# Side-chain swaps in a nanobody against a ComF family protein

The surface covered by this nanobody belongs to a ComF family protein from Actinomycetes. It consists of two loops, one carrying a lysine and a tyrosine and the other a pair of arginines, together with neighboring helices that present methionine, leucine, tryptophan and further arginines. It thus combines positive charge with nonpolar patches.

Target sequence: MATPCPCCRGSKGRGKYLCLACWSSLPGFTRRALNRRDSHAMARLRELHRQIATGVPMSEIRVTP

Starting nanobody: QVQLQESGGGSVQAGGSLTLSCAASGYTYSIKVMGWFRQAPGKENEGVAAISISDGSTTYADSVKGRFTISRDNAKDTVYLRMNSLKPEDTAIYYCASLADDDDGYQLLVYWGQGTQVTVSS

Computed backbone of the complex, before any changes:
Amino acid sequence: MATPCPCCRGSKGRGKYLCLACWSSLPGFTRRALNRRDSHAMARLRELHRQIATGVPMSEIRVTP
Amino acid sequence: QVQLQESGGGSVQAGGSLTLSCAASGYTYSIKVMGWFRQAPGKENEGVAAISISDGSTTYADSVKGRFTISRDNAKDTVYLRMNSLKPEDTAIYYCASLADDDDGYQLLVYWGQGTQVTVSS
Repeated sequence: MATPCPCCRGSKGRGKYLCLACWSSLPGFTRRALNRRDSHAMARLRELHRQIATGVPMSEIRVTP
Repeated sequence: QVQLQESGGGSVQAGGSLTLSCAASGYTYSIKVMGWFRQAPGKENEGVAAISISDGSTTYADSVKGRFTISRDNAKDTVYLRMNSLKPEDTAIYYCASLADDDDGYQLLVYWGQGTQVTVSS
């Protein structure tokens, strides 16, 4: 898959938003919130995308639970 | 993998209605959330509506509440966006998106459709 990780520009798996290394850099509470399967799940992904695009450090990224 | 195909876009006068469809195919059992985003010229991508396959809950952007309804056909892997009382400000490319379980993964997988144009004339 040619689409690079938006955080580090490296390879990532098909369908994934982040590569494993960048995903693992997120706080645990952020990873858990991103993996919830409720109707807010897409909004959380957008929160993540915006913060990465604006340069928020990975360890400081939070999304609305 | 999941493929998404949107349909139902087109042109309509202000005050009119349209219904968008998004049909999923492939490994659709894995899909847990489906929803719609839109991209208007010169604006940021905006979430419009989402539905959880797990519990049926829905979420809407404030700008569309009371006018748009997301629904799912239980017998099909298809979601709909019924858009009423359309305004010129609703003009955008509408993209279907899904979040799916990944059997061996650490994050939900994201799949996008190619988009369908909605144009609302005043």

Residues are numbered sequentially along each chain, without an antibody numbering scheme. Nothing here has been measured: the structures and the outcomes are all computed predictions.

In the starting model, the binder's third complementarity-determining region (CDR3) runs along target Gly15 to Leu20 and reaches across to target Asn35 and Arg37. CDR1 and CDR2 meet target Arg37 to His40, while the framework lies against target Met42, Arg46 and Arg50. Each mutant carries one swap in the binder and is compared with the reference, the best design up to that point.

1. The short version for Leu99 to Phe: likely better binding. In CDR3, the leucine rests against target Ala41 and Met42. The phenylalanine keeps both and also reaches target Tyr17 and Leu45, so its larger ring probably fills this nonpolar patch more completely. Nearby contacts shift, and binder Ser52 gives up its hydrogen bond to the backbone of target Arg37. This mutant becomes the reference.

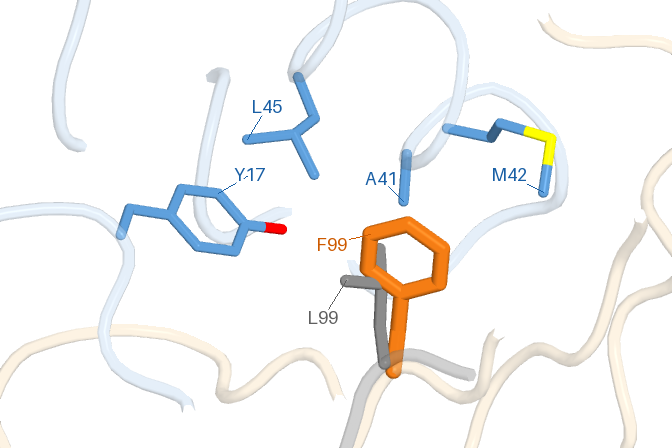
Leu99 to Phe, with the old side chain in gray, the new one in orange, and target Tyr17, Ala41, Met42 and Leu45 in blue. Each close-up shows one of several predicted models, with close polar atoms joined by dashes; some don't hold up in repeat predictions, and the text doesn't count them.

2. If Val110 to Ala is engineered into CDR3, the target is expected to find the binder a looser partner. Both residues form a backbone-to-backbone hydrogen bond with target Gly15 and touch target Tyr17, but only valine reaches target Leu45. Removing its methyl branches probably leaves the edge of the nonpolar patch underfilled. Valine stays.

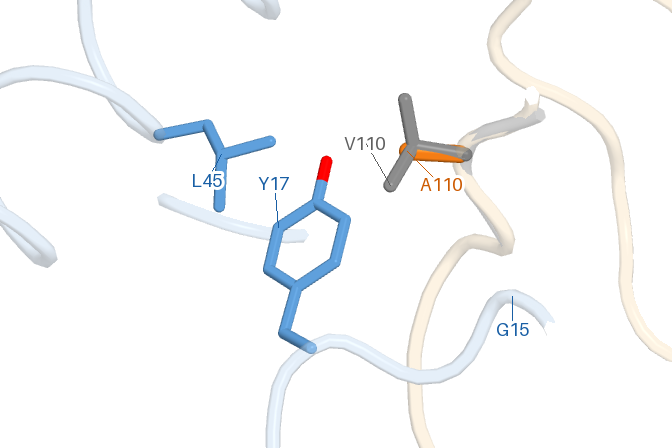
Val110 to Ala, with target Gly15, Tyr17 and Leu45.

3. Applied to the reference, Asp101 to Gly strongly disfavors predicted binding. This CDR3 aspartate forms a salt bridge with target Arg37. Glycine removes the charge and makes the backbone more flexible, and either could contribute. The mutant cannot be placed reliably on the target, so its contacts are unknown, and the swap is dropped.

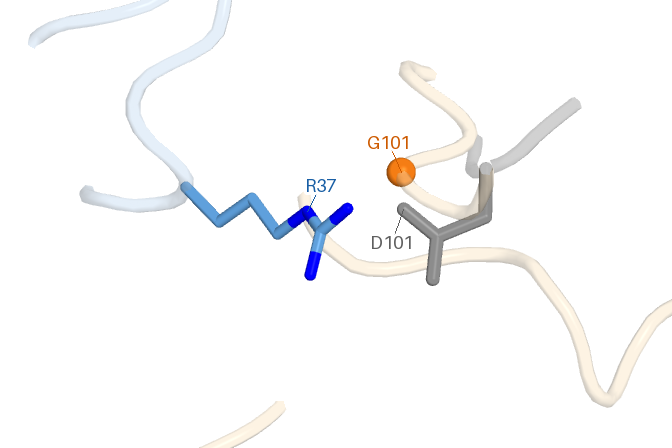
Asp101 to Gly, with target Arg37.

4. The Gln107 to Leu mutant's predicted affinity falls sharply. The CDR3 glutamine lies against target Lys16 and Trp23 and hydrogen-bonds to the backbone of target Tyr17 and Leu18. Leucine has no amide to make those bonds, and it appears instead at the other loop, beside target Asn35 and Arg37. Binder Phe99 also loses target Tyr17, which suggests that the glutamine helps hold CDR3 in register. It is retained.

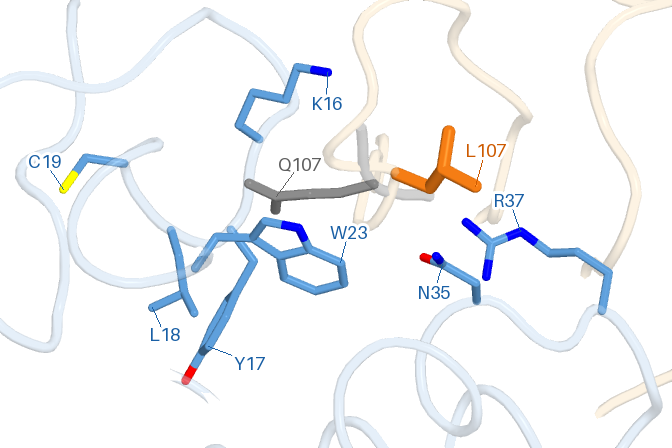
Gln107 to Leu, with target Lys16, Tyr17, Leu18, Trp23, Asn35 and Arg37.

5. In brief, Asp102 to Phe means likely much worse binding. The aspartate, also in CDR3, pairs with the positive charge of target Lys16. A bulky, uncharged ring cannot replace that salt bridge, although with no dependable model of the mutant complex, lost charge cannot be separated from added bulk. The reference is unchanged.

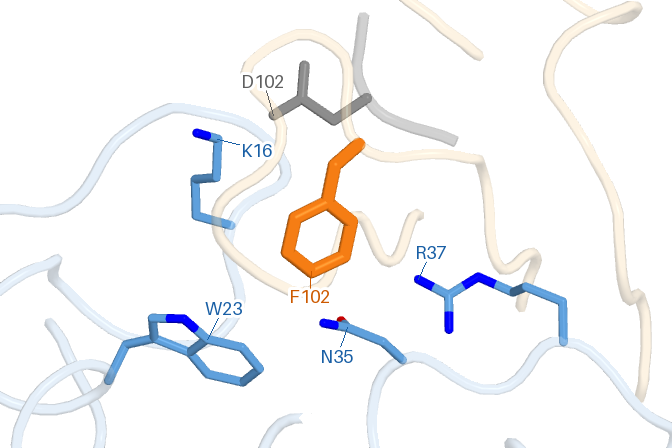
Asp102 to Phe, with target Lys16, Trp23, Asn35 and Arg37.

6. With Val33 to Leu built into CDR1, the target is predicted to find the binder a far looser partner. Valine sits against target Asp38, whereas the mutant settles into no trustworthy arrangement. Both side chains are nonpolar, so shape is the likely cause: there may be room for a short branched residue and little more. Valine is kept.

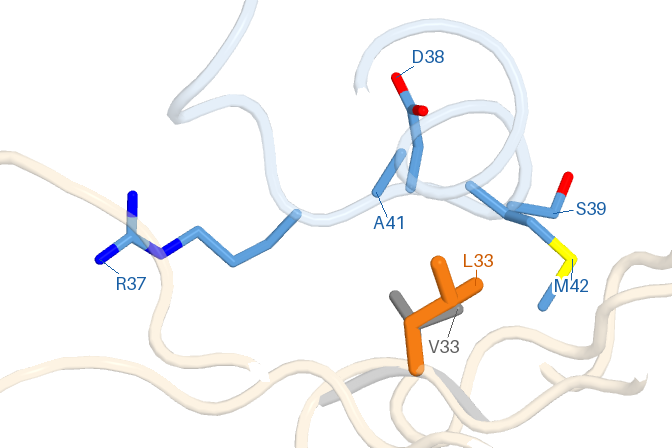
Val33 to Leu, laid onto the reference pose, with target Arg37, Asp38, Ser39, Ala41 and Met42.

7. Made in the reference, Asp101 to Thr heavily disfavors computed binding. As with glycine, the carboxylate that pairs with target Arg37 is gone and the complex cannot be modelled with confidence. Threonine is polar and far less flexible than glycine, so the missing negative charge is the simplest explanation for both results. Aspartate stays.

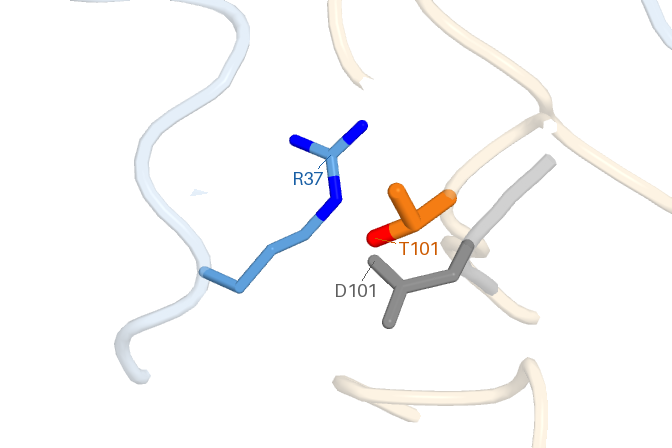
Asp101 to Thr, with target Arg37.

8. The Ile51 to Thr mutant's predicted affinity is about the same. Either residue at this CDR2 position only grazes target Ser39, which may be why the change in polarity matters little. Binder Val33 and Ser52 adjust their contacts with target Arg37 and Asp38 to no net benefit, and the swap is not carried forward.

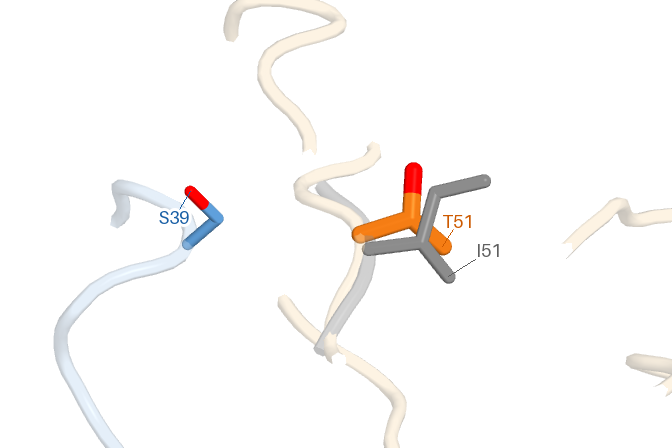
Ile51 to Thr, with target Ser39.

9. The short version for Ser52 to His: likely much worse binding. The CDR2 serine makes only glancing contact with target Arg37 and Ser39. Histidine hydrogen-bonds to the backbone of target Arg37 and leans on target Asp38. These added contacts do not explain the result, though a large ring may be awkward so near the target loop. Serine remains.

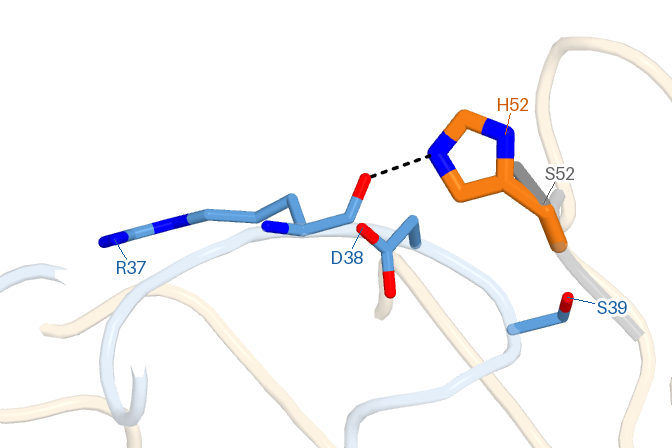
Ser52 to His, with target Arg37, Asp38 and Ser39.

10. If Phe99 to Tyr is introduced, the binder is expected to be a much looser partner. The phenylalanine lies among target Tyr17, Ala41, Met42 and Leu45. Tyrosine adds only a hydroxyl, yet no reliable complex emerges. A plausible reading is that this nonpolar site offers the hydroxyl neither room nor a hydrogen bond to repay the loss of water. Phenylalanine is kept.

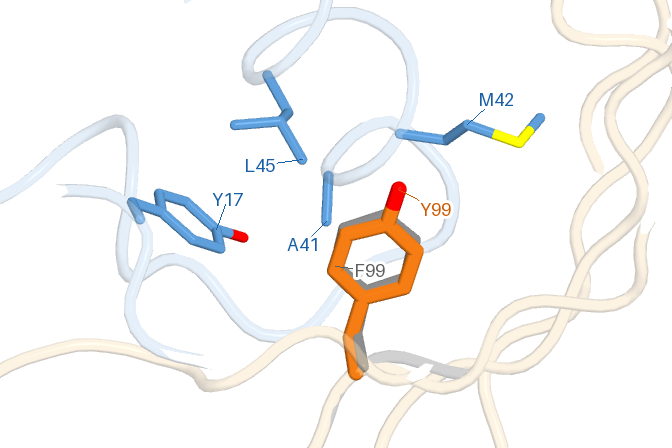
Phe99 to Tyr, with target Tyr17, Ala41, Met42 and Leu45.

11. Applied to the reference, Tyr106 to Ser favors predicted binding. The CDR3 tyrosine lies across target Lys16, Leu20 and Trp23. Serine gives up that packing and keeps only the hydrogen bond from its backbone to target Asn35. Meanwhile, binder Gln107 gains a hydrogen bond to target Lys16, and the backbone of binder Val2 gains one to target Arg14. Removing the ring may let the binder settle more comfortably, though the contacts alone do not establish this. This mutant, carrying Phe99 and Ser106, becomes the reference.

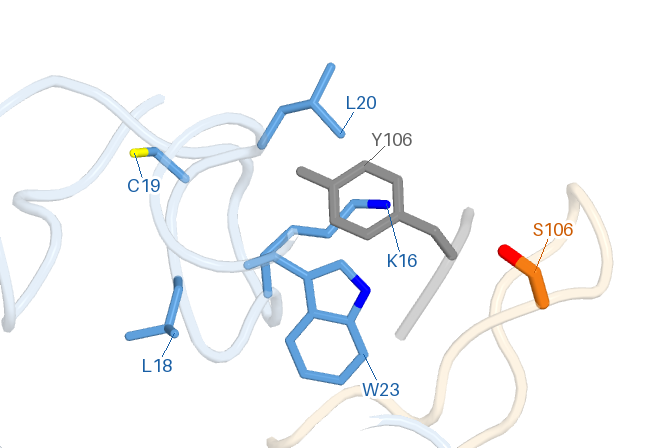
Tyr106 to Ser, with target Lys16, Leu18, Cys19, Leu20 and Trp23.

12. The Ser57 to Thr mutant's computed affinity is essentially maintained. Both residues sit at the margin of the interface in CDR2, just brushing target Ser39, so the added methyl group probably has little to act on. The bond from the backbone of binder Ser106 to target Asn35 disappears without evident cost. The swap is not adopted.

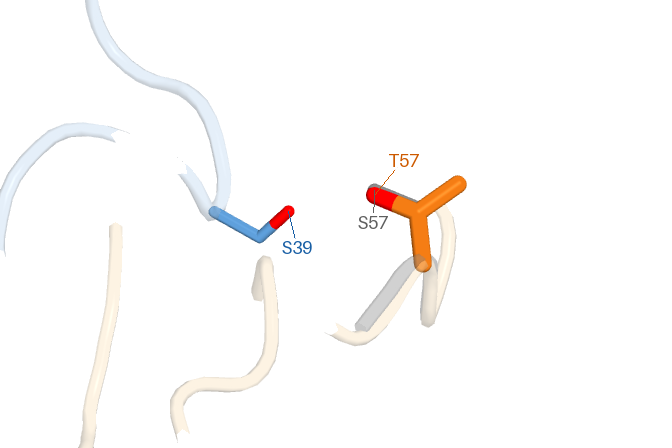
Ser57 to Thr, with target Ser39.

13. In brief, Tyr111 to Thr means likely worse binding. At the end of CDR3, the tyrosine covers target Arg14 and Gly15, whereas threonine makes no lasting contact. Binder Val2 also loses its bond to target Arg14, and binder Gln107 switches its hydrogen bonding from target Lys16 to the nearby target backbone. The ring's reach and broad face appear to secure this end of the loop, and tyrosine stays.

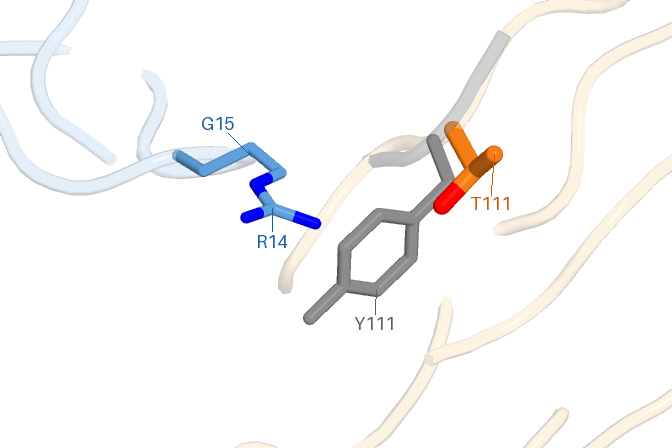
Tyr111 to Thr, with target Arg14 and Gly15.

14. With Leu109 to Val engineered into CDR3, the target is predicted to find the binder a virtually unchanged partner. Valine rests on target Gly15 and Lys16 as leucine does, so a smaller aliphatic group seems sufficient. The backbone hydrogen bonds from binder Val2 to target Arg14 and from binder Ser106 to target Asn35 lapse, suggesting that neither is essential. The reference keeps leucine.

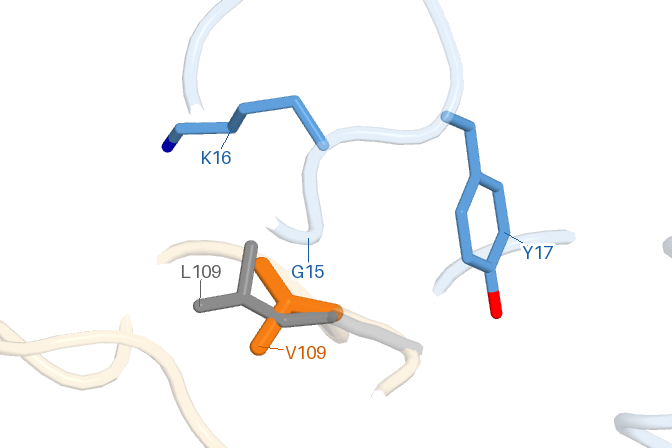
Leu109 to Val, with target Gly15, Lys16 and Tyr17.

15. Made in the reference, Leu108 to Gly disfavors modelled binding. The backbone of this CDR3 residue still bonds to target Asn35, but its packing against target Asn35 and Arg37 is gone. That arginine picks up contacts with binder Val33, Phe99 and Ala100 while losing its salt bridge with binder Asp101. Leucine may therefore help position the arginine for its charged partner, and it is retained.

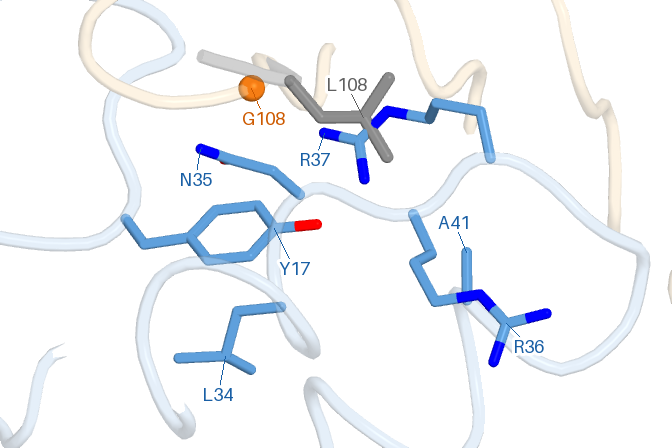
Leu108 to Gly, with target Tyr17, Asn35, Arg37 and Ala41.

16. The Ala50 to Tyr mutant's predicted affinity decreases. The CDR2 alanine already touches target Ser39 and Met42, and the much larger tyrosine finds no further partner. Elsewhere, binder Val33 gains contact with target Arg37 and binder Val2 loses its bond to target Arg14. The extra bulk may nudge the binder out of its best fit. Alanine stays.

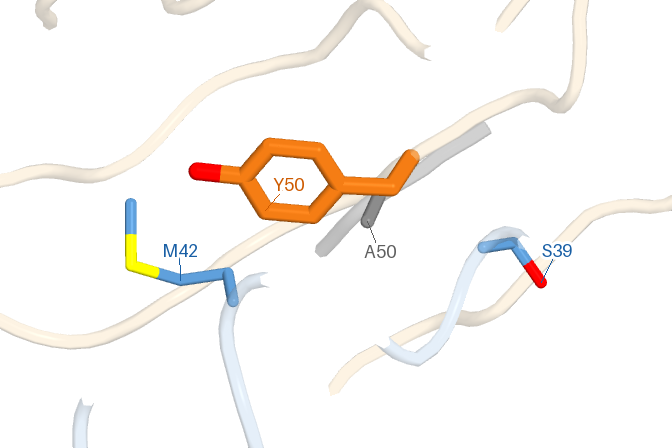
Ala50 to Tyr, with target Ser39 and Met42.

17. The short version for Phe99 to Leu: likely worse binding. This swap restores the starting residue, now alongside binder Ser106. Leucine touches target Tyr17, Ala41 and Met42 but falls short of target Leu45, and new contacts from binder Val33 and Ala97 to target Met42 do not compensate. Leucine misses target Leu45 in both backgrounds, which points to that contact as a source of the ring's advantage. Phenylalanine remains.

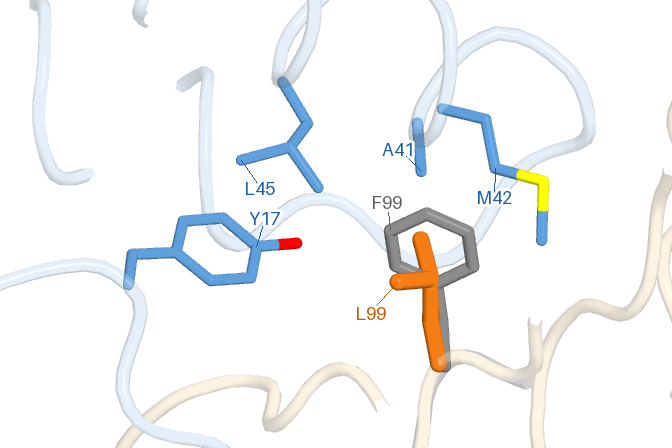
Phe99 to Leu, with target Tyr17, Ala41, Met42 and Leu45.

18. If Val33 to His is built into CDR1, the binder is expected to be a far looser partner. The valine rests against target Asp38, while the mutant's placement is too uncertain to assign contacts. Polar histidine and nonpolar leucine fare alike here, and both are larger than valine, which supports a limit on size. The swap is discarded.

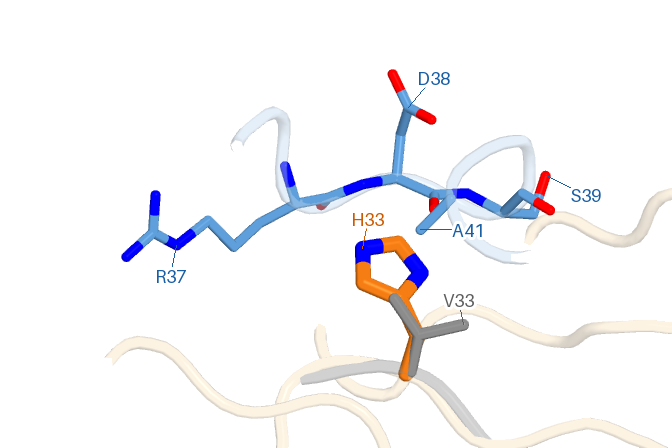
Val33 to His, laid onto the reference pose, with target Arg37, Asp38, Ser39 and Ala41.

19. Applied to the reference, Leu109 to Arg strongly disfavors predicted binding. Arginine preserves the packing against target Gly15 and Lys16 and adds a hydrogen bond to the backbone of target Arg14, but it brings a positive charge close to that of target Lys16. Binder Thr59 also loses its bond to the backbone of target Ser39. Since neutral valine is tolerated here, charge repulsion is the likeliest cause. Leucine is kept.

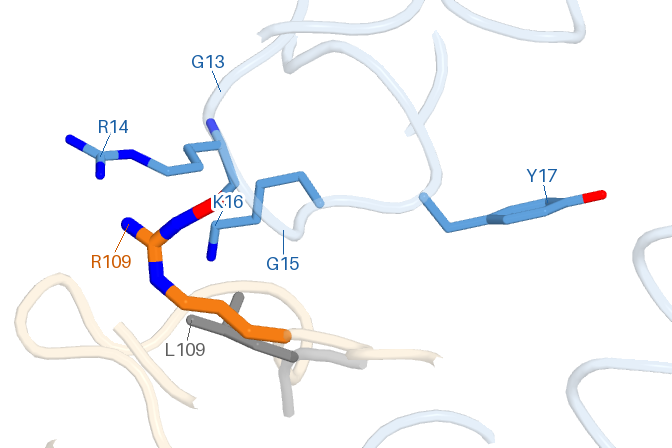
Leu109 to Arg, with target Arg14, Gly15, Lys16 and Tyr17.

The best design overall is mutant 11, which combines Leu99 to Phe with Tyr106 to Ser. It is predicted to bind far better than the starting nanobody, and its interface is modelled with moderate confidence.

Final nanobody: QVQLQESGGGSVQAGGSLTLSCAASGYTYSIKVMGWFRQAPGKENEGVAAISISDGSTTYADSVKGRFTISRDNAKDTVYLRMNSLKPEDTAIYYCASFADDDDGSQLLVYWGQGTQVTVSS

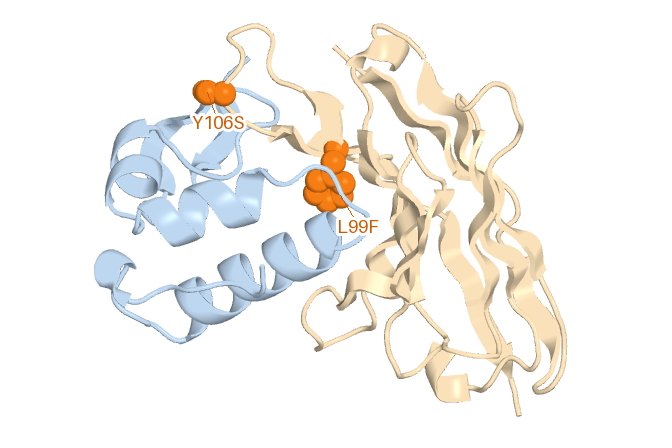
The final complex, with the target in pale blue, the binder in pale orange, and binder Phe99 and Ser106 as orange spheres.

Against this target, the predictions favor an interface carried mainly by CDR3. Binder Phe99 and Val110 cover the nonpolar patch around target Tyr17 and Leu45, where smaller side chains fall short and a hydroxyl on the ring is poorly tolerated. Binder Asp101 and Asp102 supply negative charges for target Arg37 and Lys16. Along the target loops, the models prefer a binder with a hydrogen-bonding amide at 107, a leucine at 108, a neutral aliphatic residue at 109 and an aromatic ring at 111. Binder Phe37, Glu44 and Thr59 also contact the target, but their importance is untested.

Elsewhere the predictions favor compact side chains: valine at binder position 33, alanine at 50, and serine at 52 and 106. The peripheral positions 51 and 57 accept threonine without gain. The changes they argue against are adding bulk beside target Arg37 to Ser39, removing either salt-bridging aspartate, and placing a positive charge next to target Lys16.